Our target was Hfq from Nitrospirota, a bacterial RNA-binding protein. The site combined its N-terminal helix, the edge of a neighbouring strand and the loop that follows that strand, and the binder was a nanobody. Every structure and binding outcome here was computed, and none was measured.

The target sequence was: MGNTEHKLQDMYLNYVRKEKIPVTVFLINGTRLKGVIKGFDKFVVLLKNDVQQLVYKHAISTISPEKDVHIKFEEPEG

The starting nanobody was: QVQLQESGGGLVQAGGSLRLSCAASGRTSSILMLGWFRQAPGKEREFVATILWSVDLTYYTDSVKGRFTISRDNAKNTVYLQMNSLKPDDTAVYYCAAARGFPTKLSIPGLWNYWGQGTQVTVSS

The predicted pose of the binder on its target:
Amino acid sequence: MGNTEHKLQDMYLNYVRKEKIPVTVFLINGTRLKGVIKGFDKFVVLLKNDVQQLVYKHAISTISPEKDVHIKFEEPEG
Amino acid sequence: QVQLQESGGGLVQAGGSLRLSCAASGRTSSILMLGWFRQAPGKEREFVATILWSVDLTYYTDSVKGRFTISRDNAKNTVYLQMNSLKPDDTAVYYCAAARGFPTKLSIPGLWNYWGQGTQVTVSS
Repeated sequence: MGNTEHKLQDMYLNYVRKEKIPVTVFLINGTRLKGVIKGFDKFVVLLKNDVQQLVYKHAISTISPEKDVHIKFEEPEG
Repeated sequence: QVQLQESGGGLVQAGGSLRLSCAASGRTSSILMLGWFRQAPGKEREFVATILWSVDLTYYTDSVKGRFTISRDNAKNTVYLQMNSLKPDDTAVYYCAAARGFPTKLSIPGLWNYWGQGTQVTVSS
């Protein structure tokens, strides 16, 4: 994973964490975990619903928002 | 339901340029990311570039970095791939793809939800 790729992932994860967007975390084994991301680092994501789970990124296939989102960062006026 | 339609493929000489377009329609508000993959004969479909939908953030595979530029026209729900300094190794069918969620490995085609039909790019030497 290159420097730019991990930056893109970090910006997405930080957005959904800050906005408390509910996500579905799809694992490579087919399991689906739902919750809000409470934190993350290079190796793990902390996911909260009724319980708090530490999920290793290498076990995750996709992190999907549960509703439509338009991520706001600094967008140039068109 | 989202539909993706590519255009702009063709034959071009080595060193030349080509611009691909991908128009998205349907429930485009569900799209988190748009990107491009390519598949050369006898090879696996490989990741080329992506843009995060509403933020001007991009990522490119190493072999195209500095030569290809992905961009988005917000008003037209269209993503472009400007391909400069083309090489014969860039010859492939190029596919537009869209994802509703963030794939932790961008290179895995199965993690992308919607696909166009592909457009052929042939670079002659």

I'll number each chain sequentially, without an antibody scheme. In the starting model, the nanobody's CDR3 lay along the target strand, with Phe102 and Thr104 making backbone hydrogen bonds to target Ile63 and Ser61. CDR2 reached both helix and loop, while Arg27 and Ser29 of CDR1 met target Asp68. Each variant was built on the running best, initially this design.

For Met33Asp/Phe102His, the computation gave much weaker binding. The binder's Phe102 had rested against target Leu8, Gln9 and Tyr12, and Met33 had grazed Leu8. Afterwards, the nanobody could not be placed reliably. Added polarity probably suited this greasy patch poorly, though neither mutation was tested alone.

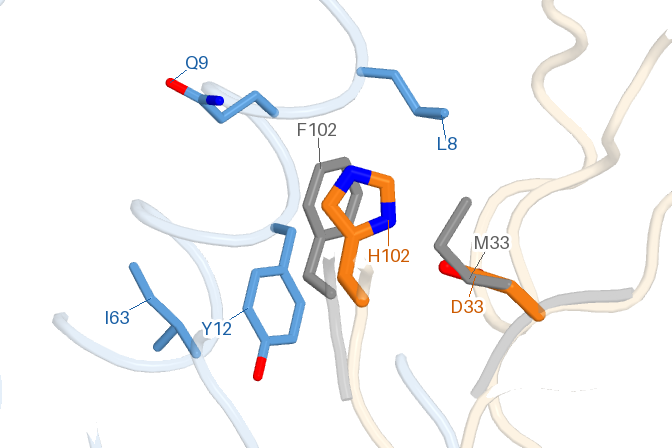
Met33Asp/Phe102His is laid onto the earlier pose, with old side chains in gray, new ones in orange, and target Leu8, Gln9, Tyr12 and Ile63 in blue. Only one of the repeated predictions is pictured each time, with dashes for its possible hydrogen bonds; only those that persist from model to model count as bonds in the text.

The prediction for Arg100Val/Thr104Met placed it far above the running best. The binder's Thr104 had hydrogen-bonded to the backbone of target Ile60 and Ser61. Methionine gave up those side-chain bonds, kept the main-chain bond to Ser61, and nestled among Gln9, Lys57, Ile60, Ser61 and Ile63. Its long, flexible side chain seemed to fill the space between helix and strand. Binder position 100 only brushed target Pro65, before and after. Both mutations were carried forward.

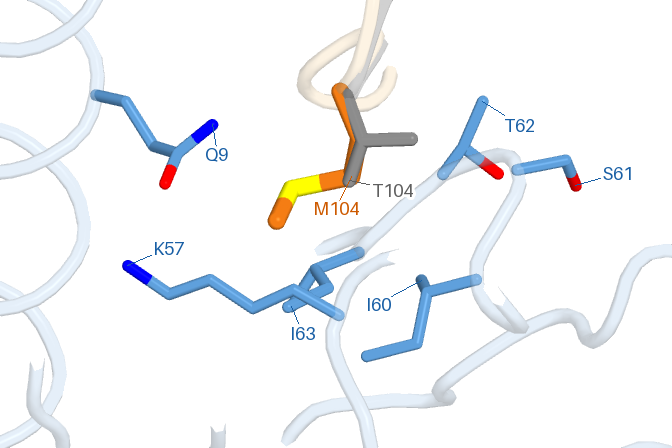
Thr104Met is shown with target Gln9, Lys57 and Ile60 through Ile63.

Here was the takeaway for Met104Thr: predicted binding deteriorated sharply. Threonine recovered its hydrogen bonds but lost the packing against target Gln9, Lys57 and Ile63. Because the binder kept Val100, this reversal isolated the value of methionine, and suggested that filling the space mattered more than those bonds.

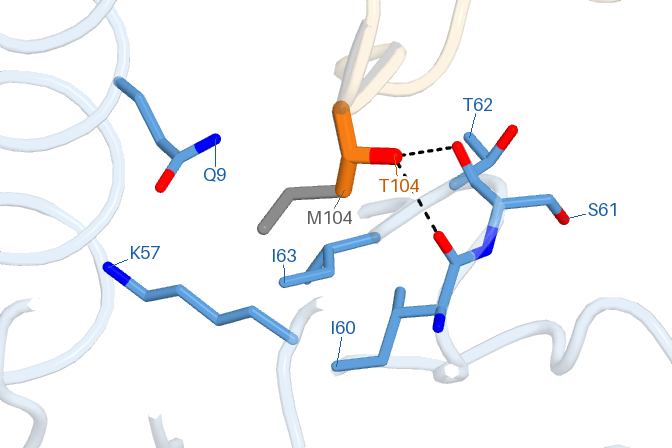
Met104Thr is shown with target Gln9, Lys57 and Ile60 through Ile63.

The binding call for Asp56Phe/Pro103Tyr was a large predicted loss. The binder's Asp56 had had no consistent partner, and Pro103 had only skimmed target Ser61 and Thr62, yet no dependable pose emerged. The contacts did not explain this; perhaps the proline had helped hold CDR3 in shape.

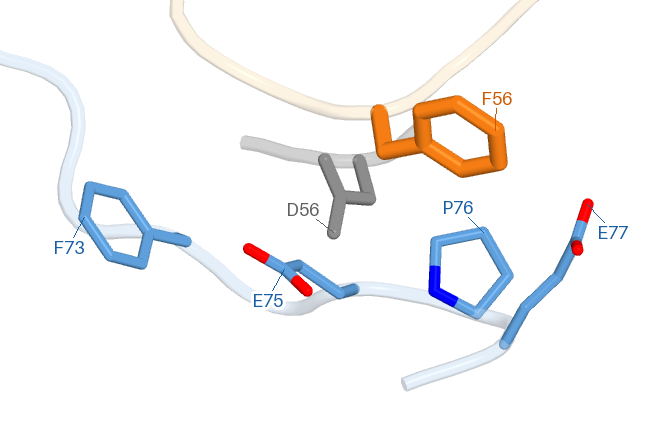
Asp56Phe appears with target Phe73, Glu75, Pro76 and Glu77.

For Ser29Thr, computed binding was essentially unaltered. Both side chains offered a hydroxyl to target Asp68. A salt bridge from binder Arg27 to Asp68, which came and went between models, reappeared without evident benefit. The running best kept its serine.

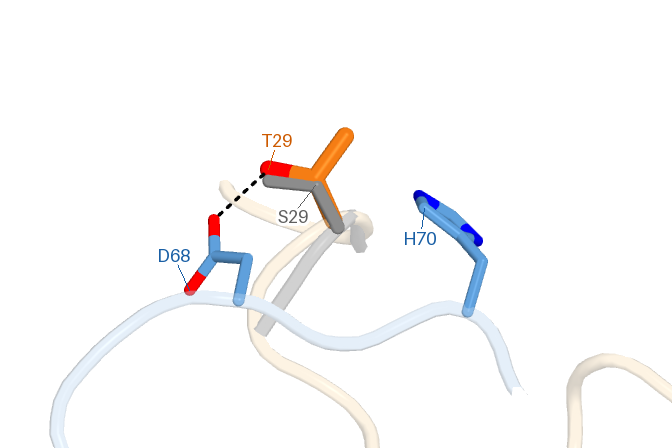
Ser29Thr appears with target Asp68 and His70.

Modelling placed Ser29Thr/Phe102Leu below the running best. The binder's Thr29 again bonded to target Asp68. Leu102 kept the backbone bond to Ile63 and the contacts with Gln9 and Tyr12, but no longer reached Leu8. Since Ser29Thr alone had been neutral, the smaller, nonaromatic leucine was the likely cause.

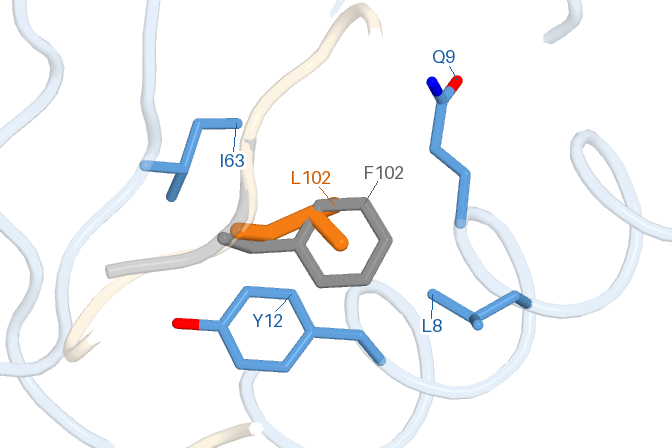
Phe102Leu is drawn with target Leu8, Gln9, Tyr12 and Ile63.

With Met104Val/Leu106Asn, the takeaway was that predicted binding deteriorated badly. Valine still touched the target's Ile60, Ser61 and Ile63, but fell short of Gln9 and Lys57. Asparagine preserved leucine's packing and backbone bond with target Glu5. Lost reach at binder position 104 was a plausible explanation, although the more polar residue at 106 may have contributed.

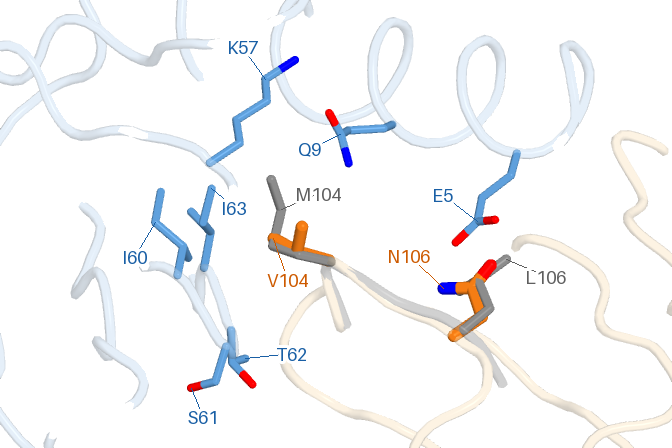
Met104Val/Leu106Asn is drawn with target Glu5, Gln9, Lys57 and Ile60 through Ile63.

The call for Leu52Phe was a predicted gain in binding. This CDR2 leucine had contacted only target Leu8, whereas the ring also reached Tyr12 and Ile71, apparently joining helix and loop into one hydrophobic surface. Nearby, binder Leu32 took up packing against Ile71 as Ser54 relinquished it, Leu57 reached target Phe73, and the Arg27 salt bridge returned. Phe52 joined Val100 and Met104 in the running best.

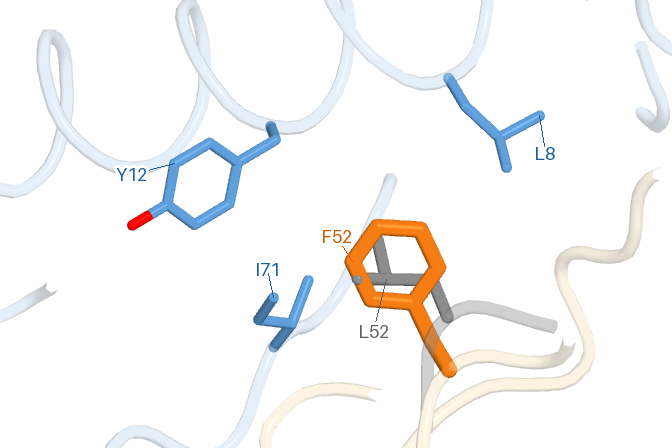
Leu52Phe is shown with target Leu8, Tyr12 and Ile71.

For Ser30Tyr/Gly101Met, computed binding was much weaker. Both binder positions had been marginal at the interface. Now tyrosine packed against and hydrogen-bonded to target Asp68, and methionine met Phe26, Thr62 and Ser64. However, binder Arg27 and Ser29 let go of Asp68, and Phe52 lost target Ile71. The added bulk may have displaced contacts more useful than those it created.

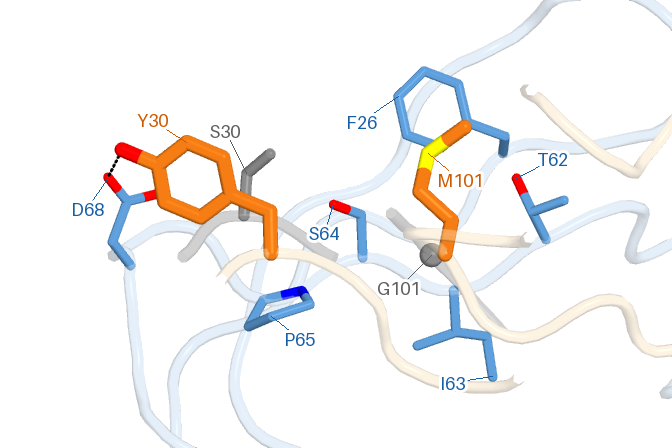
Ser30Tyr/Gly101Met is shown with target Phe26, Thr62 through Pro65, and Asp68.

The prediction for Phe102Trp put it below the running best. Tryptophan retained the packing with target Leu8, Gln9 and Tyr12 and the backbone bond to Ile63, so the contacts offered no explanation. Possibly the larger ring fitted less comfortably.

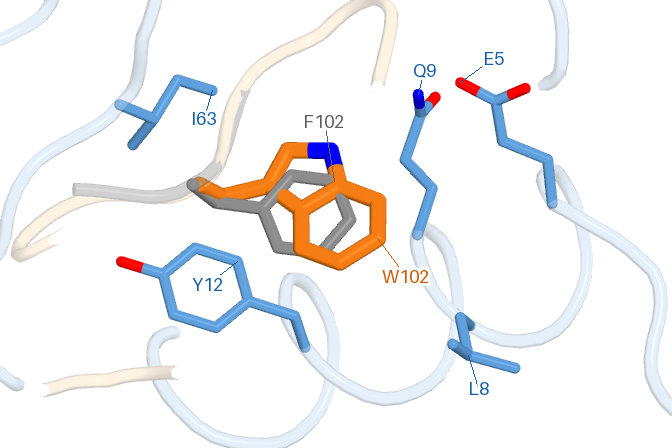
Phe102Trp appears with target Glu5, Leu8, Gln9, Tyr12 and Ile63.

The takeaway for Phe102Leu/Lys105Ser was a steep decline in predicted binding. Once again, leucine missed target Leu8. Binder position 105 hardly met target Glu5 as either residue, but removing a positive charge near that acid might have added to the cost. The running best had also changed since the earlier leucine variant, so the comparison was imperfect.

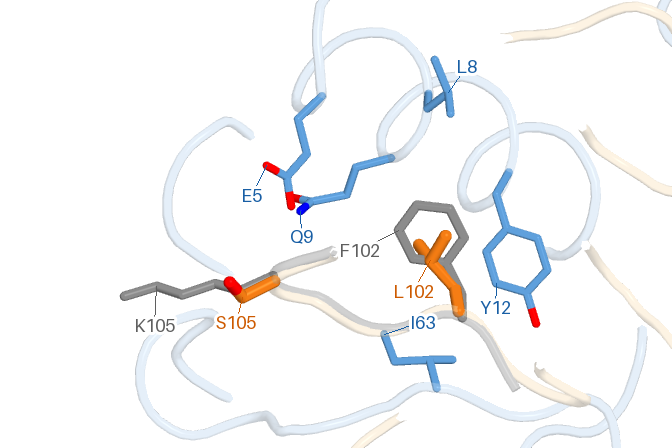
Phe102Leu/Lys105Ser appears with target Glu5, Leu8, Gln9, Tyr12 and Ile63.

For Leu57Phe/Leu106Asn, the call was a large loss of modelled binding. The binder's Leu57 had touched target Leu8, Met11 and Phe73; phenylalanine kept only Met11. Asn106 this time lost the packing and backbone bond with target Glu5, merely grazing Leu8, and the Arg27 salt bridge disappeared. Either mutation could have been responsible.

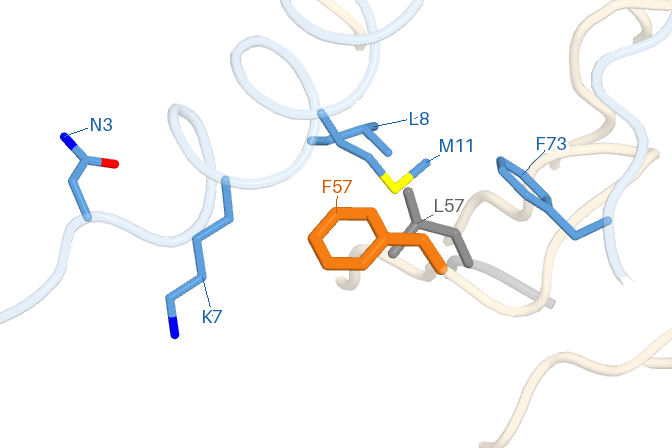
Leu57Phe is drawn with target Asn3, Lys7, Leu8, Met11 and Phe73.

For Ser30Thr/Phe102Lys, the computation gave far weaker binding and no trustworthy pose. The binder's Ser30 had scarcely contacted target Asp68, and threonine was a modest change. The likelier culprit was lysine, which put a charge where a ring had covered target Leu8 and Tyr12, although this pair could not establish that.

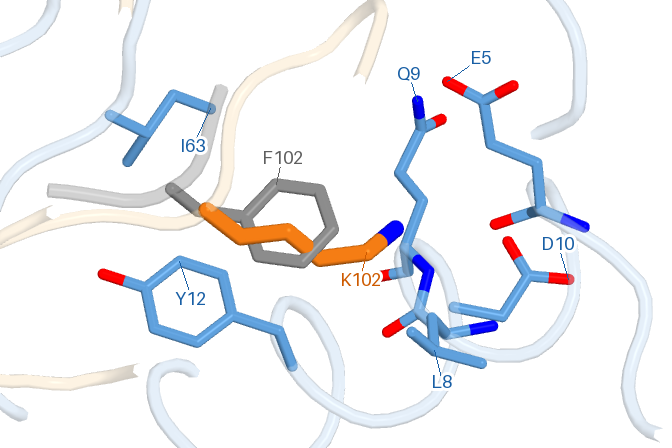
Phe102Lys is laid onto the earlier pose, with target Glu5, Leu8, Gln9, Asp10, Tyr12 and Ile63.

Modelling ranked Met104Thr/Leu106Pro far below the running best. Thr104 made hydrogen bonds with target Gln9, Ile60 and Ser61, but its packing extended only to Ile60 and Ile63. Proline stayed against target Glu5 while losing the backbone hydrogen bond, consistent with its lack of an amide hydrogen. Threonine alone had already been costly, so proline's share remained unknown.

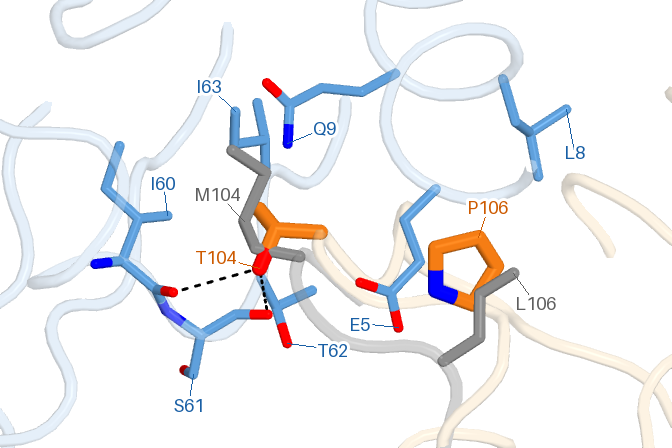
Met104Thr/Leu106Pro is drawn with target Glu5, Leu8, Gln9 and Ile60 through Ile63.

Here was the takeaway for Leu32Ile/Gly101Asp: predicted binding fell sharply, and the model found no convincing placement. The binder's Leu32 had leaned on target Tyr12 and Ile71, while Gly101 had lightly touched Ile63, Ser64 and Pro65. Aspartate may have crowded the strand with a charged group, or isoleucine's different branching may have disturbed the packing.

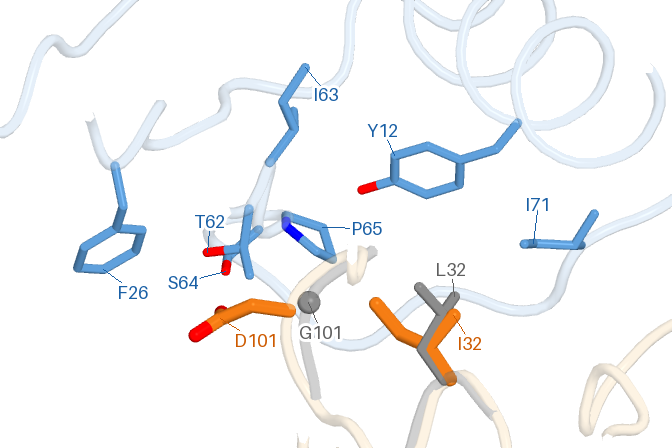
Leu32Ile/Gly101Asp is laid onto the earlier pose, with target Tyr12, Phe26, Thr62 through Pro65, and Ile71.

The binding call for Ser54Trp was no appreciable predicted change. Both residues lay against target His70, and tryptophan exchanged serine's hydrogen bond to the Ile71 backbone for one to the Val69 backbone. It looked like an even trade at a spot with room to spare, and serine stayed.

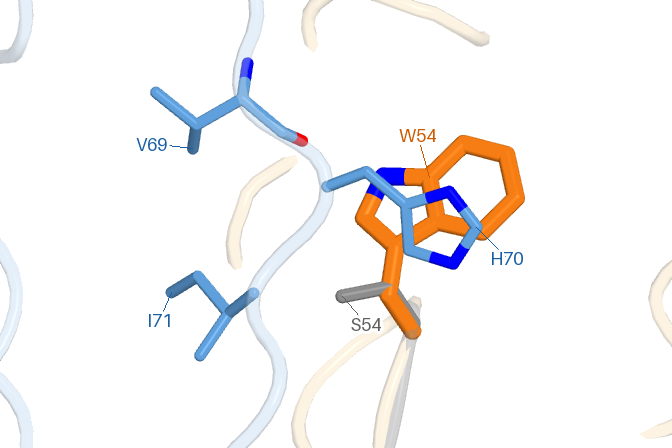
Ser54Trp is shown with target Val69, His70 and Ile71.

For Leu32Lys/Met104Thr, computed binding was much weaker, with no reliable pose to inspect. Lysine brought charge to a position that had faced target Tyr12 and Ile71, while threonine removed methionine's reach between helix and strand. That second mutation had caused a large drop by itself, so lysine could not be judged separately.

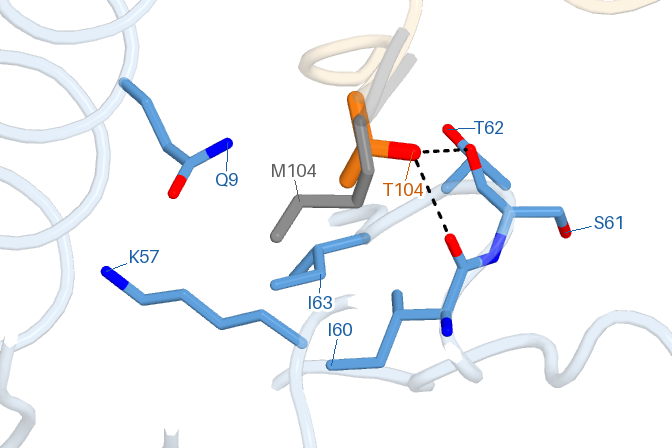
Met104Thr is shown with target Gln9, Lys57 and Ile60 through Ile63.

The best design overall therefore carried Leu52Phe/Arg100Val/Thr104Met. It had a confidently modelled interface and was predicted to bind far better than the start.

Its sequence was: QVQLQESGGGLVQAGGSLRLSCAASGRTSSILMLGWFRQAPGKEREFVATIFWSVDLTYYTDSVKGRFTISRDNAKNTVYLQMNSLKPDDTAVYYCAAAVGFPMKLSIPGLWNYWGQGTQVTVSS

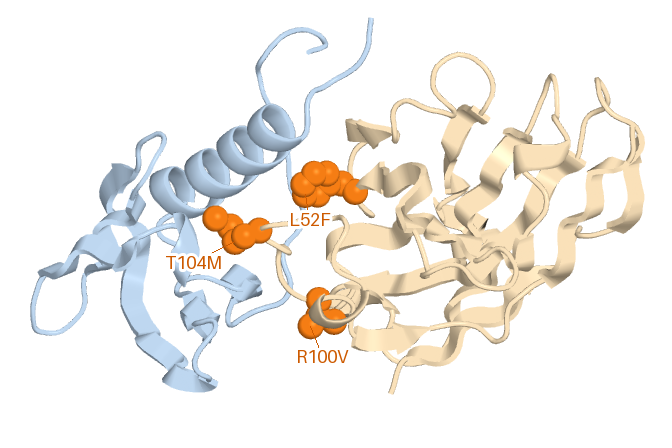
The whole final complex shows the target in pale blue and the binder in pale orange, with the side chains from Leu52Phe/Arg100Val/Thr104Met as orange spheres.

So what did this target want from a binder? The predictions favored a CDR3 whose backbone paired with the target strand while its side chains reached the helix. At binder position 104, that meant a long, flexible, nonpolar methionine. At 102 it meant phenylalanine, with both smaller leucine and larger tryptophan faring worse. A second phenylalanine at 52 linked target Leu8, Tyr12 and Ile71. Around these, the favored design kept leucines at 32, 57 and 106, and polar partners for target Asp68 at 27 and 29. Threonine at 29 and tryptophan at 54 were tolerated, and Val100 had no demonstrated benefit of its own.

The predictions argued most clearly against shortening binder residue 104 or resizing 102. More tentatively, because these mutations came in pairs, they discouraged putting charge against the hydrophobic patch, replacing Gly101 or Pro103, and changing the supporting leucines.